Engineer: What is the target?

Analyst: SsrA-binding protein, which partners tmRNA in rescuing stalled bacterial ribosomes. The site spans strands and neighbouring loops and helices. All structures and outcomes here come from a structural model and remain unverified by experiment.

Engineer: The target sequence is MAPKGSQRVVNKIVAENRKARFNYEIIDTYEAGLVLTGTEVKSLREGKANIAESYASDEGDEIWLINSHLPEYLQANRFNHEPRRRRKLLLNKREINRLRAGINRDGMTLVPLKVYFNEKGRAKLELALAKGKKLHDKRETEKERDWNRQKSRLLKGNSQ

The starting nanobody, numbered sequentially rather than by an antibody scheme, is QVKLEESGGGLVQAGGSLRLSCAASERSFFFPIMAWFRQAPGAEREFVAVIRPGGGKTYYADSVKGRFTISRDNAKVTVYLQMNNLKREDTAVYFCAVGLSQRLSTKPEDYDYWGQGTQVTVSS

The two are predicted to dock like this:
Amino acid sequence: MAPKGSQRVVNKIVAENRKARFNYEIIDTYEAGLVLTGTEVKSLREGKANIAESYASDEGDEIWLINSHLPEYLQANRFNHEPRRRRKLLLNKREINRLRAGINRDGMTLVPLKVYFNEKGRAKLELALAKGKKLHDKRETEKERDWNRQKSRLLKGNSQ
Amino acid sequence: QVKLEESGGGLVQAGGSLRLSCAASERSFFFPIMAWFRQAPGAEREFVAVIRPGGGKTYYADSVKGRFTISRDNAKVTVYLQMNNLKREDTAVYFCAVGLSQRLSTKPEDYDYWGQGTQVTVSS
């Protein structure tokens, strides 16, 4: 009997936004579909997408993925997609309303976490409703280091 | 650590043009909003323009509308301010600011990181 699928993953991850949790507190997550062209689907299957510099935004009654990068599919004929094309997300109406309220009322940001293919082979995006972290925690650490530096008798500006 | 560096300021005659740039030191970080503010000597900091990256949504202070254009390059994490038909009252230190909220705002307290500023001086 084969080992039970402890290493087998149903979803095939294509890209992750590894810096998201550094800058954002995740409030809720959603699975969204993506409206892709044929060349974009093929590009995504080659595993070279980049979403680290992307976010999602409300436009009209839809949610759009902005600044995601899917490289051109080099084996296509002359017609290819724009790598950073805006891409519509597929979400139900309740999800769209919740996300729009988060952006417009609560000052939140929609942060893509990962792009993957599900077990049916469909491209999906894990999308976070998130709040930006204050830089204060990092600045407090820097203030501590600056204070320790000032205590050093080797301060260059030891001029009286 | 995110540092913002403005450039493109200087001395220009009234009616002239300048283009300001502000680049973030952290290229892999994305800011949902980017803005320009300015401060003349003895005055409070004043909103100039703000932009969301997707769709090009922008908002301008009435005093600069039609003369200034804000734009951004998301790949370079850079915001620009094209200033045309400059007037003496445009003389100020110009600051770029970026925020982690997607809400457009004219209030300085809604922005999370600030540049050190670049001087724009408009002579007669």

True or false: with Pro32Ile, Leu100Ile and Asp112Leu, the nanobody is predicted to bind less tightly.

Analyst: True, by prediction. The binder's Leu100, in CDR3, originally rests against target Tyr24 and Gly132, with a backbone hydrogen bond to Thr109. Pro32 in CDR1 only grazes the target, and Asp112 in CDR3 makes no lasting contact. The candidate has no reliable placement, and no single mutation can be blamed.

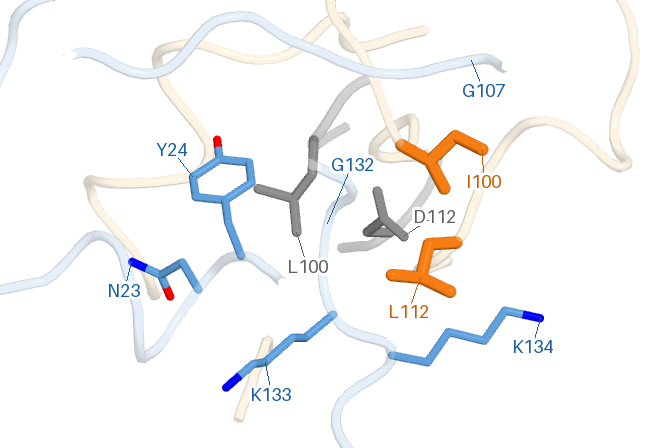
Leu100Ile and Asp112Leu near target Tyr24, Gly132 and Lys134, with old side chains gray, new ones orange and target residues blue. Throughout, dashed lines are the polar contacts of just the one model drawn; the description keeps to bonds found in a majority of the models.

Engineer: Would Arg27Gln, Ser101Leu and Tyr113Asp be expected to raise or lower binding?

Analyst: Lower it, most likely, leaving the docking uncertain. Binder Arg27 and Tyr113 have little contact to lose, but Ser101 hydrogen-bonds to the backbone of target Gly107. Leucine lacks that hydroxyl, which may contribute.

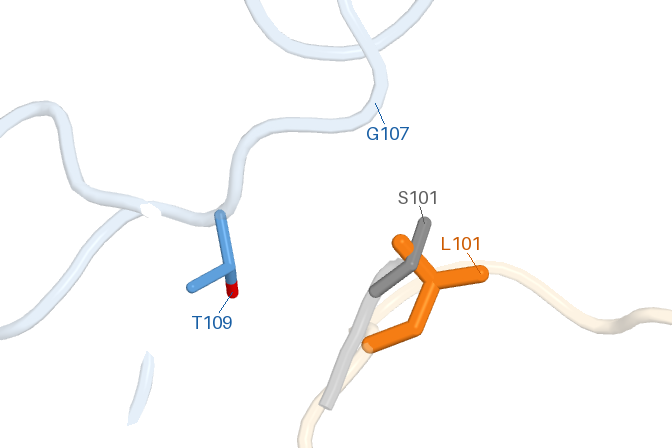
Ser101Leu beside target Gly107 and Thr109.

Engineer: Characterise the effect of Leu100Ile alone.

Analyst: Unfavourable: predicted binding suffers, and no clear binding mode emerges. Isoleucine branches closer to the backbone than leucine, which may fit poorly against target Tyr24 and Gly132 in this incumbent.

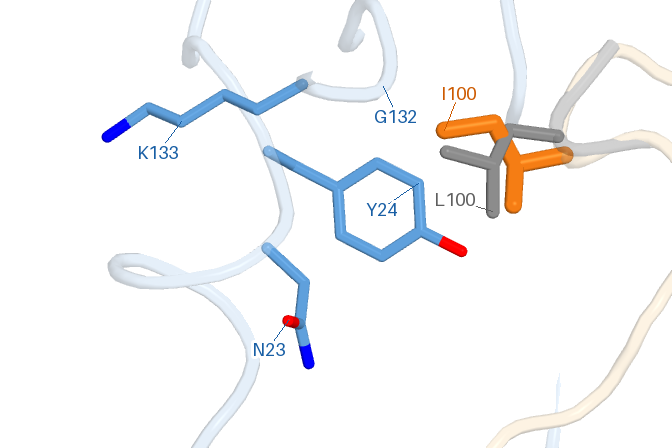
Leu100Ile near target Asn23, Tyr24 and Gly132.

Engineer: True or false: Arg52Asn, Leu100Phe and Gln102Ser together weaken predicted binding.

Analyst: True in the model, which cannot place this candidate with confidence. Arg52, in the binder's CDR2, forms a salt bridge with target Asp58, while Gln102 in CDR3 hydrogen-bonds to the backbone of target Ala56 and Leu110. Shorter replacements may fall short of those partners, though position 100 also gains bulk.

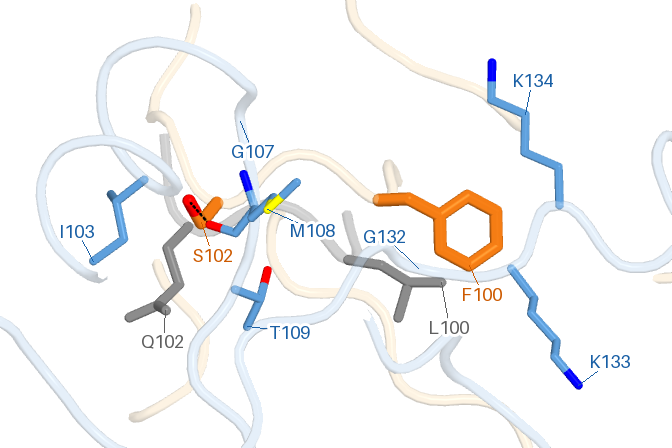
Gln102Ser and Leu100Phe near target Ile103, Thr109 and Gly132.

Engineer: Relative to the incumbent, would Phe30Val be expected to raise or lower binding?

Analyst: Raise it, most likely, so it becomes the incumbent. The smaller valine in CDR1 touches target Glu53 and Tyr55, as phenylalanine does. The nanobody shifts, bringing its Arg103 against target Gly107 and taking its Gln102 off Tyr55. Any benefit may lie in that repositioning.

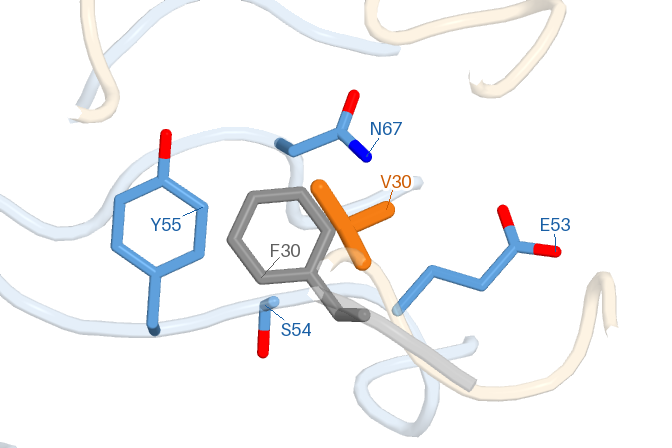
Phe30Val beside target Glu53 and Tyr55.

Engineer: What is the effect of Leu100Ile, Ser101Gln and Tyr113Met?

Analyst: Unfavourable: computed binding falls, and the placement is unclear. Binder Tyr113 has no persistent contact, so the likelier causes are disturbing Leu100's fit against target Tyr24 or Ser101's hydrogen bond to Gly107.

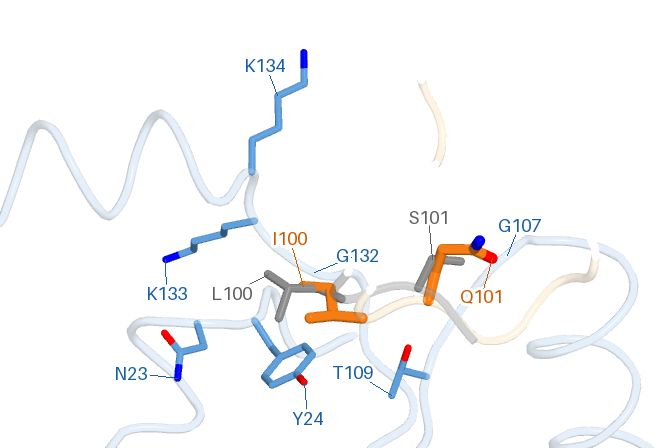
Leu100Ile and Ser101Gln near target Tyr24, Gly107 and Gly132.

Engineer: True or false: the Phe29Glu and Leu100Ile candidate is predicted to bind less tightly than the incumbent.

Analyst: True, as modelled. In the incumbent, binder Phe29 and Leu100 both lean on target Tyr24. Swapping one for a charge while reshaping the other may undermine that patch, but there is no dependable arrangement to inspect.

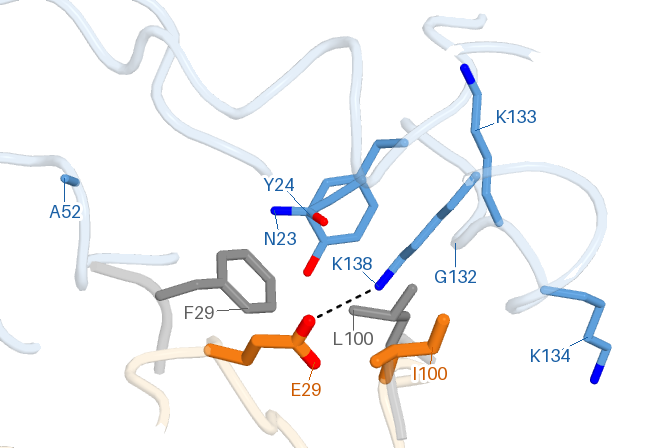
Leu100Ile and Phe29Glu near target Asn23, Tyr24 and Lys138.

Engineer: Would Val30Phe, Pro32Ile and Pro53Ala be expected to raise or lower binding?

Analyst: Raise it, most likely, and all three carry forward. The binder resettles around target Tyr55. Ile32 lies against that ring, whereas Pro32 touches Thr109. Ala53, in CDR2, exchanges proline's packing for a backbone hydrogen bond to Tyr55, plausibly because alanine has the amide hydrogen proline lacks. Binder Arg52 and Gln102 also meet the ring, while the restored Phe30 contacts Glu53. The Asp58 salt bridge and the contacts with target Gly107 disappear, so they seem dispensable.

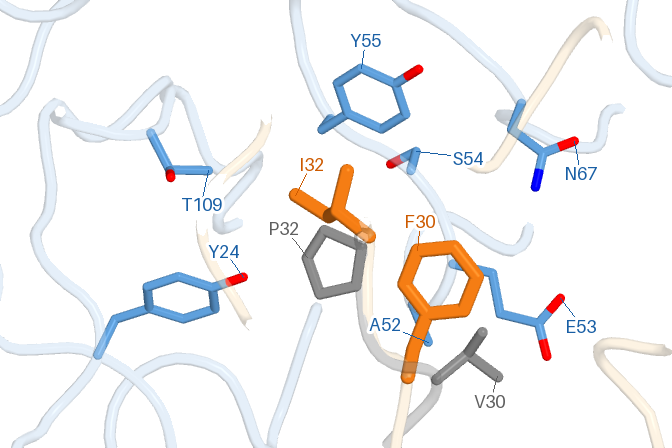
Val30Phe and Pro32Ile near target Glu53, Tyr55 and Thr109, with the old binder laid onto the new pose.

Engineer: Characterise the effect of Leu100Asn.

Analyst: Strongly unfavourable: predicted binding drops sharply, with no convincing complex. Binder Leu100 now nestles against target Asn23, Tyr24 and Gly132. Asparagine is similar in size but polar, suggesting that this spot needs a hydrophobic side chain.

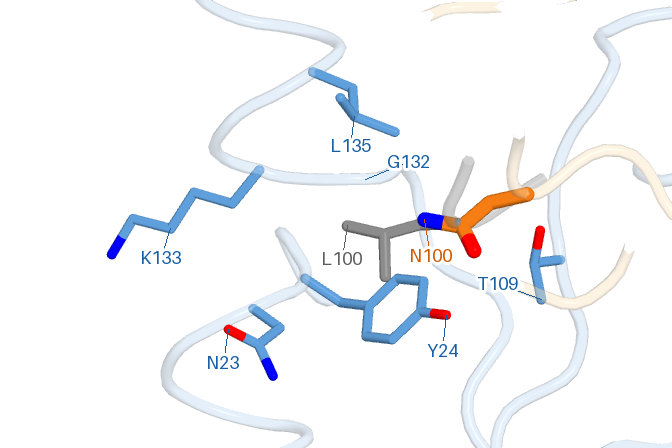
Leu100Asn near target Asn23, Tyr24 and Gly132.

Engineer: True or false: Phe29Leu, Gly54Leu and Lys57Tyr weaken modelled binding.

Analyst: True, and the predicted loss is large, with docking unresolved. Binder Phe29 sits against target Phe22 and Asn23, and Lys57 makes no regular contact. Gly54 in CDR2 skims target Tyr55, Ile66 and Asn67, so leucine could crowd them or strain the loop, though that mutation is not isolated.

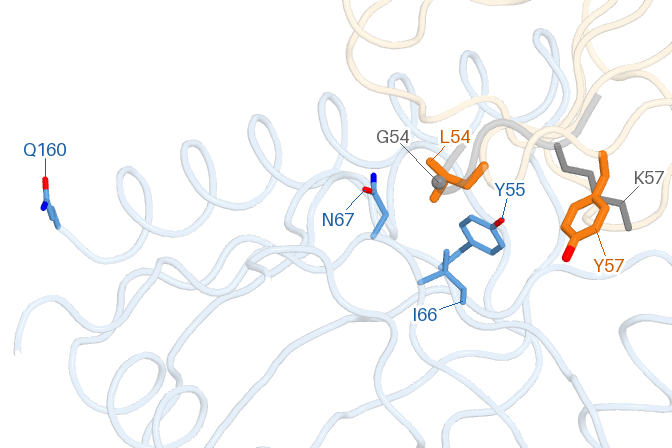
Gly54Leu and Lys57Tyr with target Tyr55, Ile66 and Asn67.

Engineer: Are Phe30Leu, Ser105Val and Thr106Asn predicted to raise or lower binding?

Analyst: Lower it, most likely. The binder shifts, its Leu30 reaches target Tyr24 and Tyr55 as well as Glu53, and its Ala53 settles against Tyr55. CDR3 positions 105 and 106 stay unengaged. The added contacts do not explain the loss.

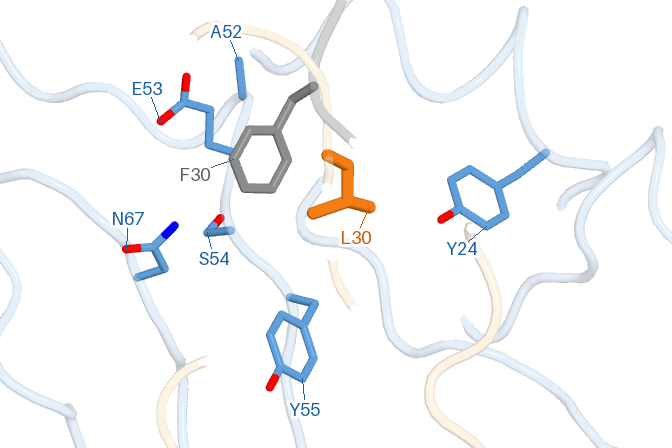
Phe30Leu near target Tyr24, Glu53 and Tyr55.

Engineer: Characterise the effect of Phe29Glu and Leu100Ile on this incumbent.

Analyst: Favourable: predicted binding improves, and this becomes the incumbent. As the pose adjusts, binder Ile100 keeps leucine's contacts with target Asn23, Tyr24 and Gly132 and the backbone hydrogen bond to Tyr24, but loses the one to Thr109. Glu29 gives up packing against target Phe22 and Asn23, only brushing Asn23 and Lys138. Attraction to that lysine is possible, though no salt bridge appears. The same pair fares worse earlier, so its value apparently depends on the changes at binder positions 30, 32 and 53.

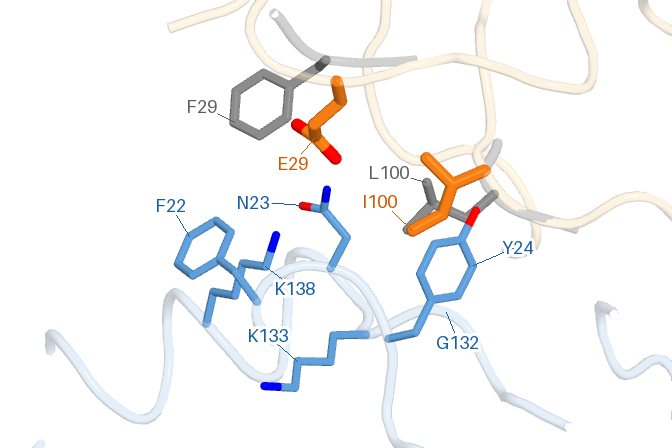
Leu100Ile and Phe29Glu near target Phe22, Asn23, Tyr24 and Lys138.

Engineer: True or false: the Phe30His candidate is expected to bind less tightly.

Analyst: True, according to the prediction. Binder Phe30 lies against target Glu53, whereas histidine contacts Tyr24 instead. The smaller, more polar ring may be a poorer fit here.

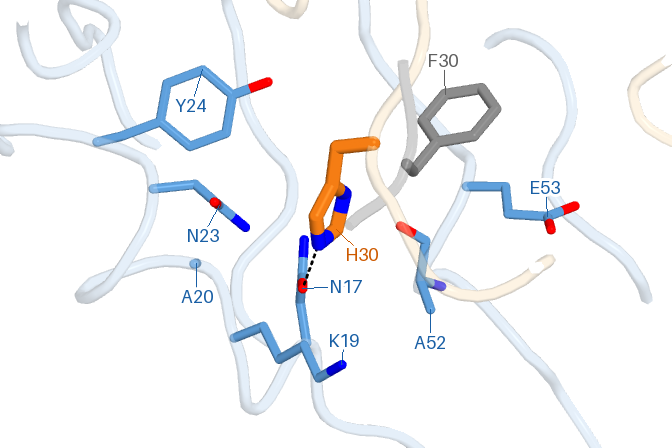
Phe30His near target Tyr24 and Glu53.

Engineer: Would Gln102Tyr be expected to raise or lower binding?

Analyst: Lower it greatly, the model suggests, with no trustworthy pose remaining. Binder Gln102 fits among target Tyr55, Ile103 and Thr109, hydrogen-bonding to Ser57 and the backbone of Ala56 and Leu110. Its slim amide can both donate and accept hydrogen bonds, and a bulky ring probably cannot reproduce that network.

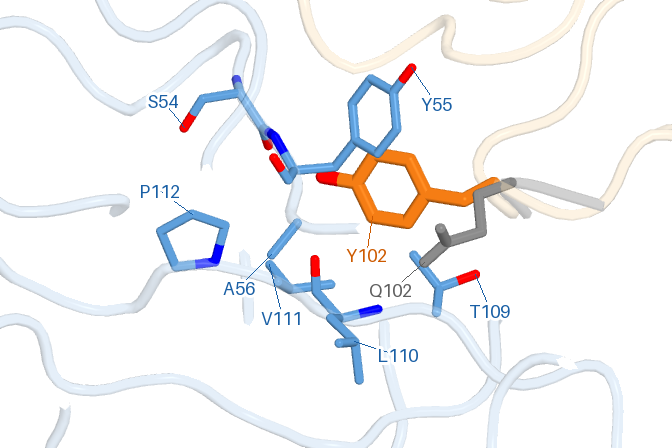
Gln102Tyr near target Tyr55, Ala56, Thr109 and Leu110, with the variant laid onto the earlier design's pose.

Engineer: What is the effect of Ile100Phe and Ser101Asn?

Analyst: Unfavourable: expected binding declines. Binder Phe100 keeps the same packing partners, but its backbone hydrogen bond moves from target Tyr24 to Thr109. Asn101, like serine, makes only glancing contact, and binder Ser28 gains a hydrogen bond to target Lys19. These changes offer no clear explanation.

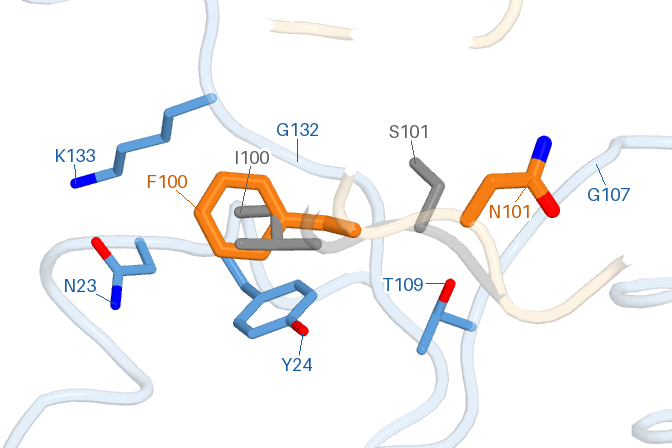
Ile100Phe and Ser101Asn near target Tyr24, Thr109 and Gly132.

Engineer: Which design is best overall?

Analyst: The one carrying Phe29Glu, Pro32Ile, Pro53Ala and Leu100Ile. Its predicted binding is far better than the starting design's, with moderate confidence in the interface. Its sequence is QVKLEESGGGLVQAGGSLRLSCAASERSEFFIIMAWFRQAPGAEREFVAVIRAGGGKTYYADSVKGRFTISRDNAKVTVYLQMNNLKREDTAVYFCAVGISQRLSTKPEDYDYWGQGTQVTVSS

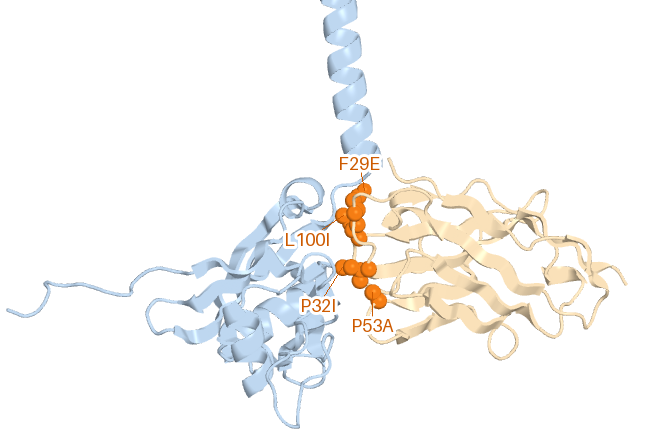
The whole final complex, with the target pale blue, the binder pale orange and side chains that differ from the start as orange spheres.

Engineer: What does this target want from a binder?

Analyst: The predictions favour surrounding target Tyr55 with the binder's hydrophobic Ile32, long Arg52 and the free backbone amide of Ala53. They favour glutamine at binder position 102, reaching the target's strand backbone, and an aliphatic residue at 100 against Tyr24 and Gly132, with leucine or isoleucine preferred according to context. At the edges, binder Phe30 and Arg27 meet target Glu53, the arginine through a salt bridge, while binder Ser28 hydrogen-bonds to Lys19 and Arg103 to the backbone of Ile103 and Asn104.

They disfavour asparagine at binder position 100, tyrosine at 102 and histidine at 30, and less certainly bulk at 54 or 100. Extra contacts alone do not ensure better predicted binding, and mutations that lose in one pose can win in another.